Q: What is the target, and where does the binder sit?

A: It is a DUF721 domain-containing protein from Porphyromonas. A nanobody is modelled against a mostly helical site with acidic residues, leucines and an adjoining loop.

Q: Here is the target: MKRRYTSDKIDKVLQDATEEVSLLSAVKRYSDVYEAWLLSPLSQGLTESVEISFEGDDTILIICKSSVVWHRLNLSKESLRELFDETMREHGIKKIELKRV

And the starting nanobody: QVQLVESGGGLVQAGDSLRLSCAASGRPNSRTVYGWFRQALGKEREFVAVISVRSGLTYYTDSVKGRFTISRDNAKNTVYLQMNSLKPEDTAVYYCARADISRDSNFYNEDDIDYWGQGTQVTVSS

Here is the predicted structure of the unmutated complex.
């Protein structure tokens, strides 16, 4: 009568393993993008004013802590695309969005 | 303690290739980057190339893109700079450098470099 309990345990183990793999992939994605930002000349003087985040699986969010920083980076959008180009291809990222807080 | 020892410099003709090596002691961590700077006579020391230990990501100054390649052998803890199609303006003392990057620092700022090599001279005659 209790075969469903055995099946439910197997399903949970598989789901937990999938979640762990997904978490490791997200950490690597974040580490790769953040490192590219820090290694670039665009980050000079801005490391305390910018946070890197993600929206869904395909968008880098660059969260700017002031309108001045937002405008500066918005004028440099092509440079941002070049900066992240290799990392975006590796991780399937399609877009970069600038946000203000 | 980290020590960086460059080798491979010398006198070559324009168009030649040269490979610099930087033997690094000390264990790197996940924030460690290695790279090369150069200083021509009468000029400021300038960034040439950087490689990340964690990811292998590389960046180059514009004047060397497509001609220079930075690489690293993890087992030997050695960083290389392959310099192809050398020009007289590449003449300089080349310095190996290491930094552990963070949100408050980056490799482009000399003040954020943690360790320097003694330098090796590269001279490119026309």
């Amino acid at each position: 009568m209790k075969r469903r309990y055995t099946s439910d345990k197997i399903d949970k183990v598989l789901q937990d393993a999938t979640e762990e793999v997904s978490l490791l992939s997200a950490v690597k994605r974040y580490s790769d993008v953040y490192e590219a930002w820090l290694l670039s000349p665009l980050s000079q003087g801005l490391t305390e004013s910018v946070e890197i985040s993600f929206e869904g699986d395909d968008t880098i969010l660059i969260i700017c802590k002031s309108s001045v920083v937002w405008h500066r980076l918005n004028l440099s959008k092509e440079s941002l695309r070049e900066l992240f180009d290799e990392t975006m291809r590796e991780h399937g990222i399609k877009k970069i969005e600038l946000k203000r807080v | 303690q980290v020590q960086l020892v460059e080798s491979g410099g010398g006198l070559v003709q324009a168009g030649d290739s040269l490979r610099l090596s930087c033997a690094a002691s000390g264990r790197p961590n996940s924030r460690t980057v290695y790279g090369w700077f150069r200083q021509a006579l009468g000029k400021e020391r300038e960034f040439v190339a950087v490689i990340s230990v964690r990811s292998g990501l590389t960046y180059y100054t514009d004047s060397v893109k497509g001609r220079f390649t930075i690489s690293r052998d993890n087992a030997k803890n050695t960083v290389y700079l392959q310099m192809n199609s050398l020009k007289p303006e590449d003449t300089a003392v080349y310095y190996c450098a290491r930094a552990d990057i963070s949100r408050d620092s980056n490799f482009y700022n000399e003040d954020d470099i943690d360790y320097w090599g003694q330098g090796t001279q590269v001279t490119v005659s026309s």

How are variants judged?

A: Structures and outcomes alike come from computation, not measurement. Each variant is compared with the parent sequence, the best design so far. Swaps are always in the binder, and numbering is sequential along each chain, without an antibody scheme.

Q: What do Ile101Phe, Arg103Val, Asp104Ser and Ser105Glu do in CDR3?

A: Predicted affinity falls sharply, and no reliable pose emerges. Ile101 lies against the target's Leu38 and Leu39, where a phenyl ring may be too bulky, though any of these swaps could contribute.

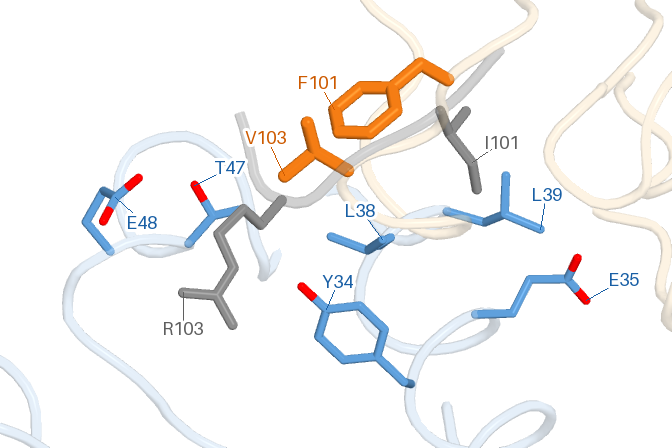
Ile101Phe and Arg103Val overlaid on the parent's pose, with old side chains gray, new ones orange, and target residues including Leu38, Leu39 and Thr47 blue. Only one of the repeated predictions is pictured each time, with dashes for its possible hydrogen bonds; only those that persist from model to model count as bonds in the text.

Q: And Ser52His, Ser55Arg and Tyr108Phe?

A: This variant is predicted to bind far worse and cannot be placed confidently. In the parent sequence, both CDR2 serines hydrogen-bond to target Glu35, and Tyr108 in CDR3 to the target's Leu39 backbone. Removing their hydroxyls plausibly undoes that anchoring.

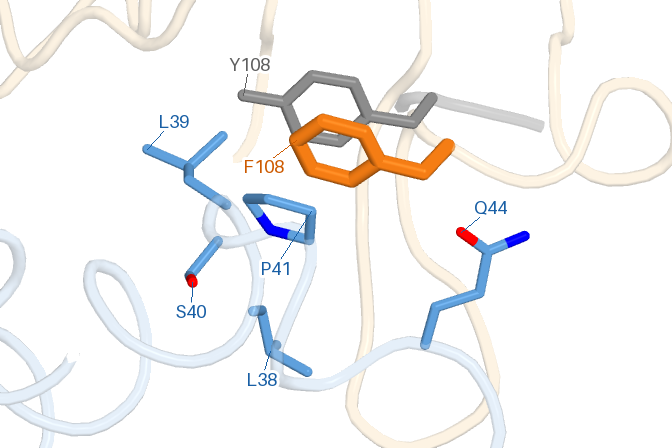
Tyr108Phe beside target Leu39, Pro41 and Gln44.

Q: What about Tyr108Asp alone?

A: The predicted effect is strongly negative, leaving the pose uncertain. Aspartate's side chain is short and cannot donate a hydrogen bond as tyrosine does, so it probably suits the target's Leu39 carbonyl poorly.

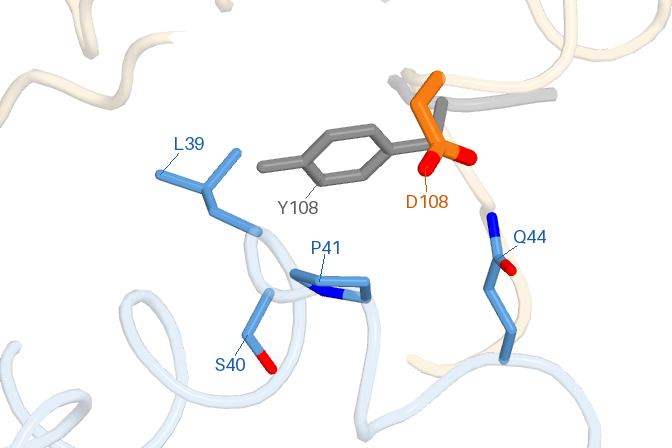
Tyr108Asp overlaid on the parent's pose, with target Leu39, Ser40, Pro41 and Gln44.

Q: How do Arg54Lys, Leu57Tyr and Asp104Asn fare?

A: They are far inferior by the score, with no dependable pose. Arg54 in CDR2 forms salt bridges with target Asp32 and Glu35 and bonds to the Ser31 backbone, a network that lysine may be unable to span. Tyrosine could also crowd target Ala36, where Leu57 rests.

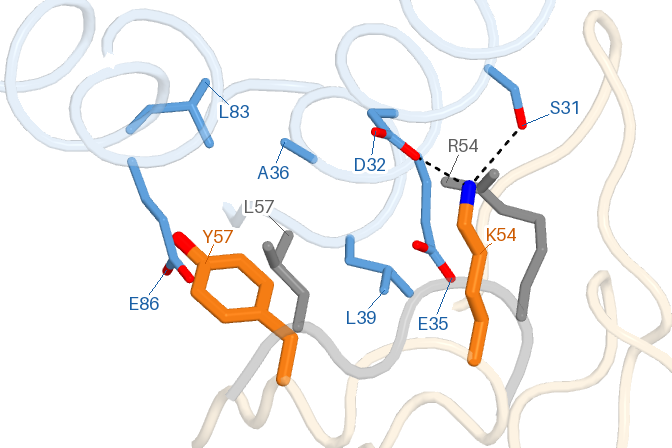
Arg54Lys and Leu57Tyr near target Ser31, Asp32, Glu35 and Ala36.

Q: And Tyr108Gln?

A: Predicted affinity is about unchanged, so the parent sequence stays. Glutamine keeps the bond to target Leu39 and contact with Pro41, but gives up packing against Leu39, Ser40 and Gln44. The ring seems dispensable, perhaps helped by binder Asn106 gaining hydrogen bonds nearby.

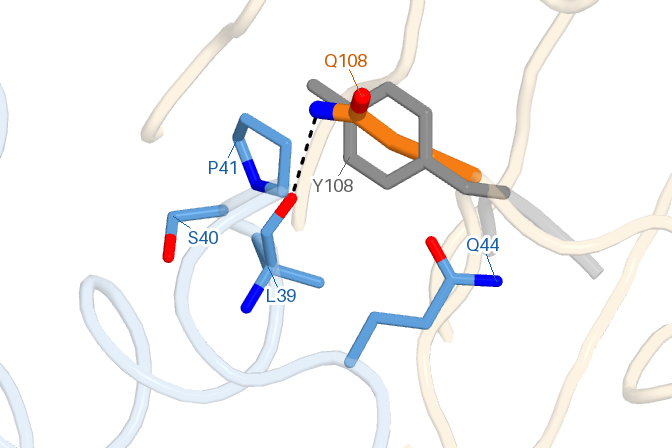
Tyr108Gln with target Leu39, Ser40, Pro41 and Gln44.

Q: What happens with Arg103Glu, Asn106Leu, Tyr108Gln and Ile113Val?

A: The modelled interface improves, and this CDR3 variant becomes the parent sequence. Where Arg103 bonds to target Thr47 through its backbone, Glu103 hydrogen-bonds to target Tyr34 and lies against both residues. Asn106 only grazes the target, whereas Leu106 settles onto its Pro41 and Gln44, possibly replacing the lost tyrosine's packing. Gln108 preserves the bond to target Leu39, and position 113 makes no lasting contact. No single swap can take the credit.

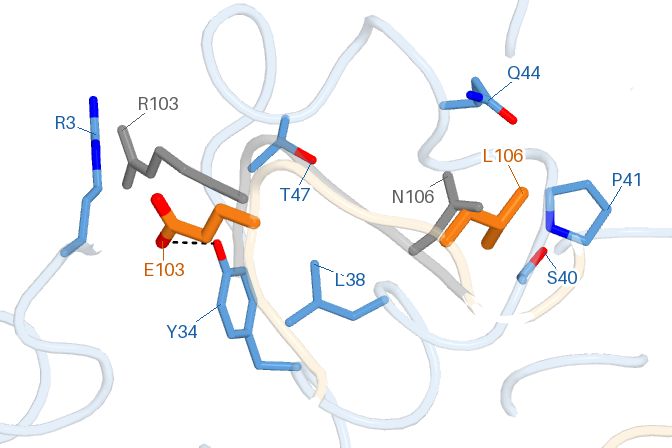
Arg103Glu and Asn106Leu with target Tyr34, Pro41, Gln44 and Thr47.

Q: What about Ser52Asn, Leu57Tyr, Ser102Ile and Gln108Ser?

A: Predicted affinity drops steeply, and the binder has no clear placement. Serine may be too short to reach the target's Leu39 backbone, while asparagine may disturb Ser52's bond to target Glu35. Leu57 now sits among target Asp32, Ala36, Glu86 and Thr87, perhaps leaving little room for tyrosine.

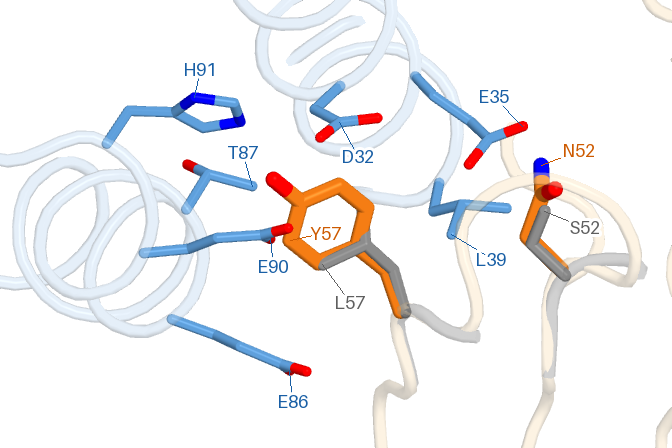
Leu57Tyr and Ser52Asn overlaid on the parent's pose, with target Asp32, Glu35, Glu86 and Thr87.

Q: What does Asp112Asn do?

A: It is predicted to bind better and is carried forward. Neither side chain at this CDR3 position steadily touches the target, although binder Glu103 gains contact with target Leu38. Removing a negative charge might suit an acidic site or shift the loop, but the contacts offer no direct explanation.

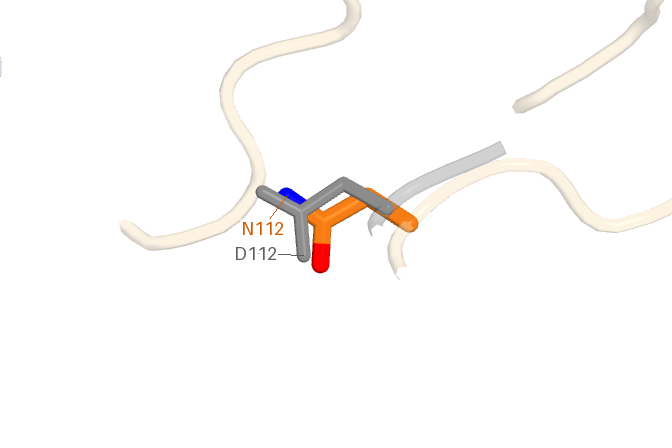
Asp112Asn, with no target residue close enough to be drawn.

Q: And Ser52Leu, Tyr59Arg and Ile101Leu?

A: The modelled interface deteriorates greatly, with no trustworthy pose. Leucine cannot make Ser52's hydrogen bond and would put a greasy group beside target Glu35. The other swaps alter Tyr59, against target Ser40 and Pro41, and Ile101, against target Leu38 and Leu39, so the cause is not isolated.

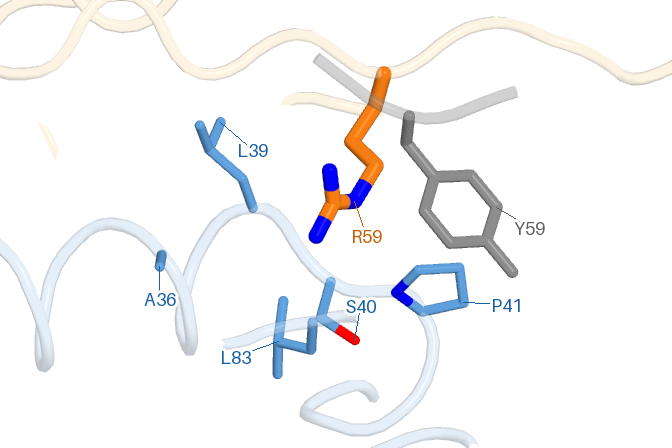
Tyr59Arg with target Ala36, Leu39, Ser40, Pro41 and Leu83.

Q: How about Val33Tyr, Arg54Asn, Asp104Leu and Gln108Lys?

A: The predicted effect is heavily negative, and the pose is unresolved. Neutral asparagine cannot form Arg54's salt bridges to target Asp32 and Glu35, a likely cost. Val33 in CDR1 only brushes target Leu39, but tyrosine could crowd it, and lysine may not reproduce Gln108's bond there.

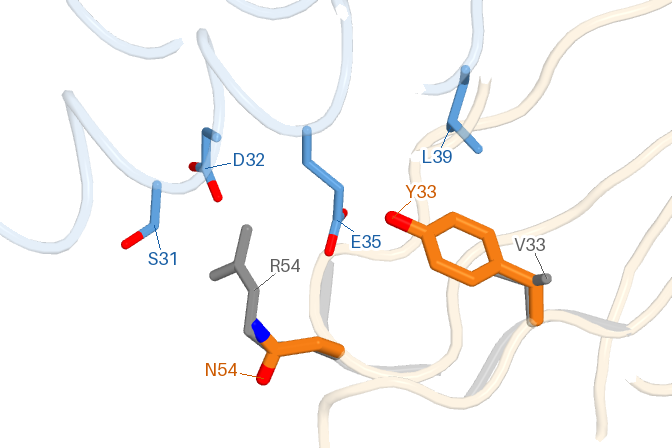
Arg54Asn and Val33Tyr overlaid on the parent's pose, with target Ser31, Asp32, Glu35 and Leu39.

Q: What comes of Ser102Asp, Glu103Arg, Leu106Gly and Gln108Ala?

A: This variant is much inferior by the score. Arg103 still bonds to target Tyr34 and Thr47 through its backbone, but glycine loses Leu106's packing against target Pro41 and Gln44. Ala108 touches that proline without bonding to the target's Leu39 backbone. Trimming these side chains probably loosens the hold of CDR3.

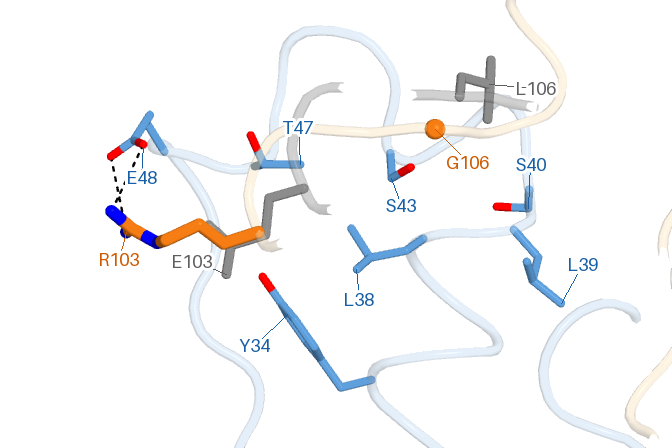
Glu103Arg and Leu106Gly with target Tyr34, Leu38, Ser43 and Thr47.

Q: And Leu106Phe alone?

A: Predicted affinity falls. The ring keeps target Pro41 and Gln44 and adds Ser40, but binder Glu103 loses its bond to target Tyr34. Binder Ile101 and Leu57 also part from target Leu38 and Asp32, respectively. The extra bulk may nudge the rest of the interface out of place.

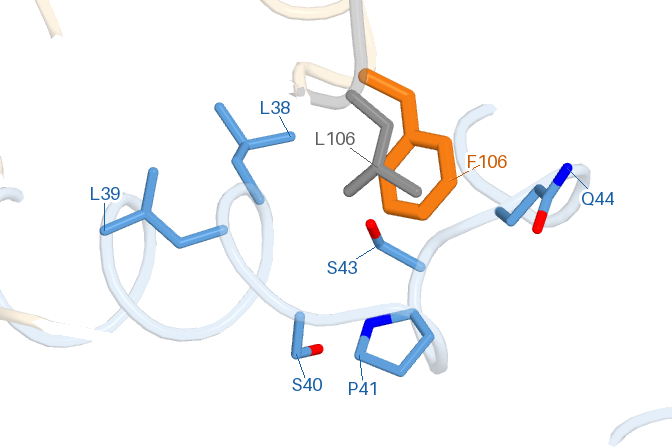
Leu106Phe beside target Ser40, Pro41 and Gln44.

Q: What do Tyr59Arg, Ala99Gly and Ile101Val do?

A: Predicted affinity rises, and all three enter the parent sequence. Tyr59 in CDR2 leans on target Ser40 and Pro41, whereas Arg59 hydrogen-bonds to the backbones of target Ala36, Leu39 and Leu83, whose carbonyls should suit its guanidinium group. Val101 retains target Leu38 and Leu39 and adds Glu35, while position 99 has no steady contact. Arginine's bonds are a plausible source of the gain, but it also appears in the poorly scoring variant with Ser52Leu and Ile101Leu, so its companions matter.

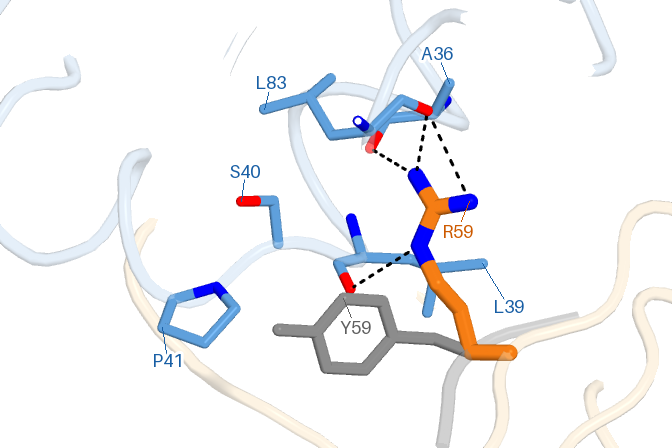
Tyr59Arg among target Ala36, Leu39 and Leu83.

Q: What about Ser55Thr, Ser105Gln, Leu106Val and Gln108Asp?

A: The variant is predicted to bind much worse, without a convincing pose. Aspartate again removes the donor for the target's Leu39 backbone, echoing Tyr108Asp. Valine may also fall short of the target stretch that Leu106 now covers: Leu39, Ser40, Pro41 and Gln44.

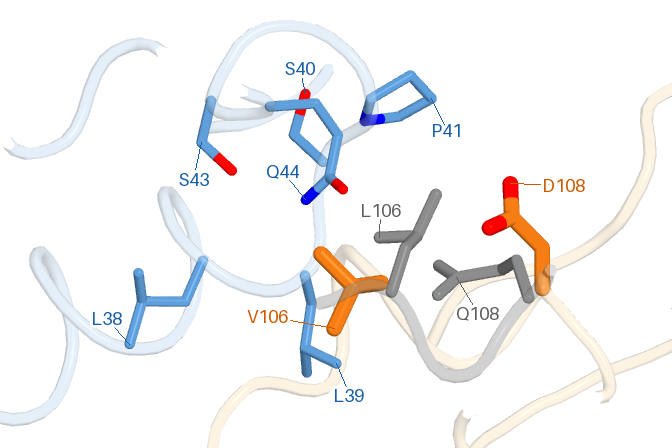
Leu106Val and Gln108Asp overlaid on the parent's pose, with target Leu39, Ser40, Pro41 and Gln44.

Q: And Thr58His, Asp104Asn and Gln108Leu?

A: The modelled interface deteriorates severely. In the parent sequence, Asp104 hydrogen-bonds to target Thr47 and the Gly45 backbone, Gln108 bonds to target Leu39, and Thr58 skims target Glu86. None of the replacements holds a steady contact, and binder Leu106 slips off target Ser40 and Pro41. Losing those polar anchors may let CDR3 drift.

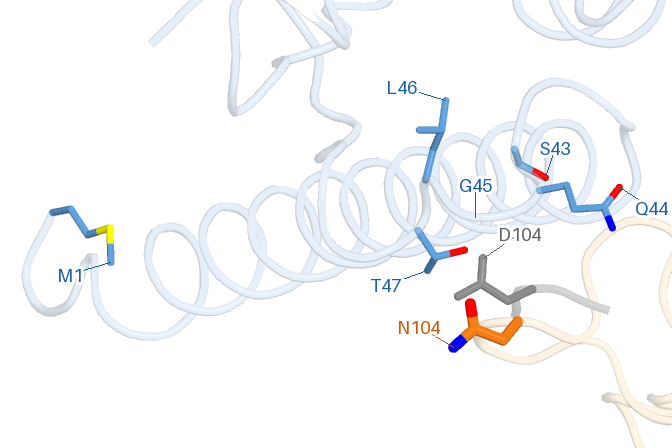
Asp104Asn near target Gln44, Gly45 and Thr47.

Q: How do Arg54Lys, Arg59Ser and Asp111Leu fare?

A: They are far inferior by the score, and no placement is reliable. Asp111 has no regular target partner, so suspicion falls on the arginine swaps. Serine probably cannot reach the target carbonyls that Arg59 engages, and lysine may not match Arg54's network with target Ser31, Asp32 and Glu35.

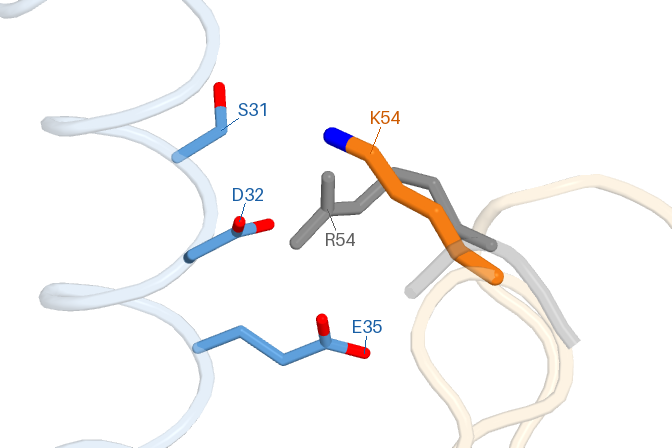
Arg54Lys with target Ser31, Asp32 and Glu35.

Q: What does Leu106Phe do in this parent sequence?

A: The predicted effect is negative here too. Phenylalanine keeps target Ser40, Pro41 and Gln44 but loses Leu39. Binder Asp104 loses its bonds to target Gly45 and Thr47, although the binder's Glu103 backbone gains one to that threonine. Once more, the ring seems to unsettle its neighbours.

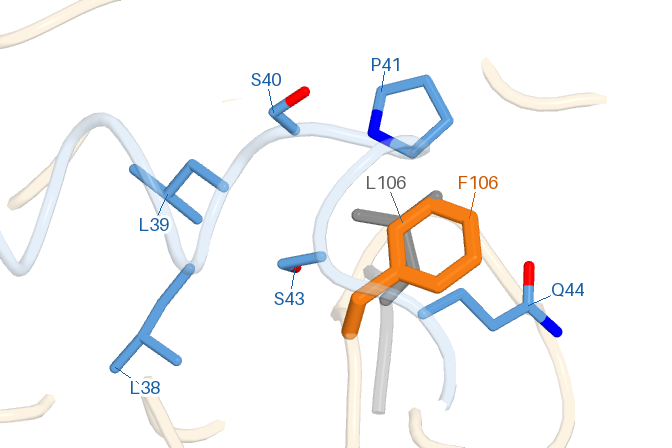
Leu106Phe with target Leu39, Ser40, Pro41 and Gln44.

Q: Which design is best overall?

A: It carries Tyr59Arg, Ala99Gly, Ile101Val, Arg103Glu, Asn106Leu, Tyr108Gln, Asp112Asn and Ile113Val. It is predicted to bind far better than the start, with a confidently modelled interface.

Its sequence is: QVQLVESGGGLVQAGDSLRLSCAASGRPNSRTVYGWFRQALGKEREFVAVISVRSGLTRYTDSVKGRFTISRDNAKNTVYLQMNSLKPEDTAVYYCARGDVSEDSLFQNEDNVDYWGQGTQVTVSS

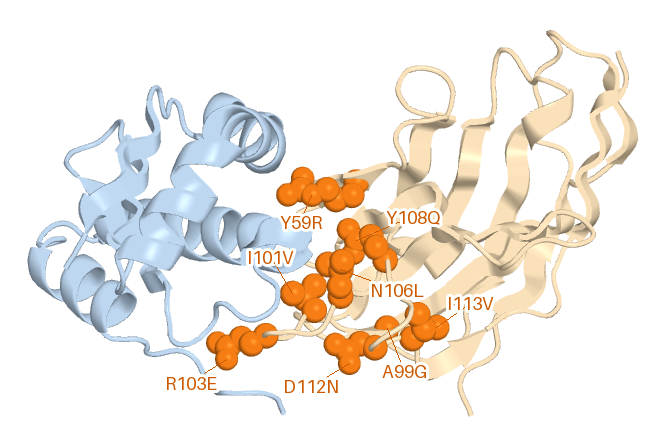
The whole final complex, with the target pale blue, the binder pale orange, and side chains that differ from the start as orange spheres.

Q: What does this target want from a binder?

A: In CDR2, the predictions favor small hydroxyls at 52 and 55 for target Glu35, arginine at 54 for target Asp32 and Glu35, leucine at 57, and arginine at 59 for the target's backbone carbonyls.

In CDR3, they favor compact aliphatic packing: valine at 101 against target Leu38 and Leu39, and leucine at 106 around target Pro41. Polar anchors complete the fit, with Glu103 for target Tyr34, Asp104 for target Gly45 and Thr47, and a long neutral donor at 108, glutamine or tyrosine, for the target's Leu39 backbone. Away from the contacts, asparagine is preferred to aspartate at 112.

Single swaps argue against phenylalanine at 106 and aspartate at 108. Every variant replacing Ser52, Arg54 or Ser55 is also predicted to bind far worse, though those swaps always come with others.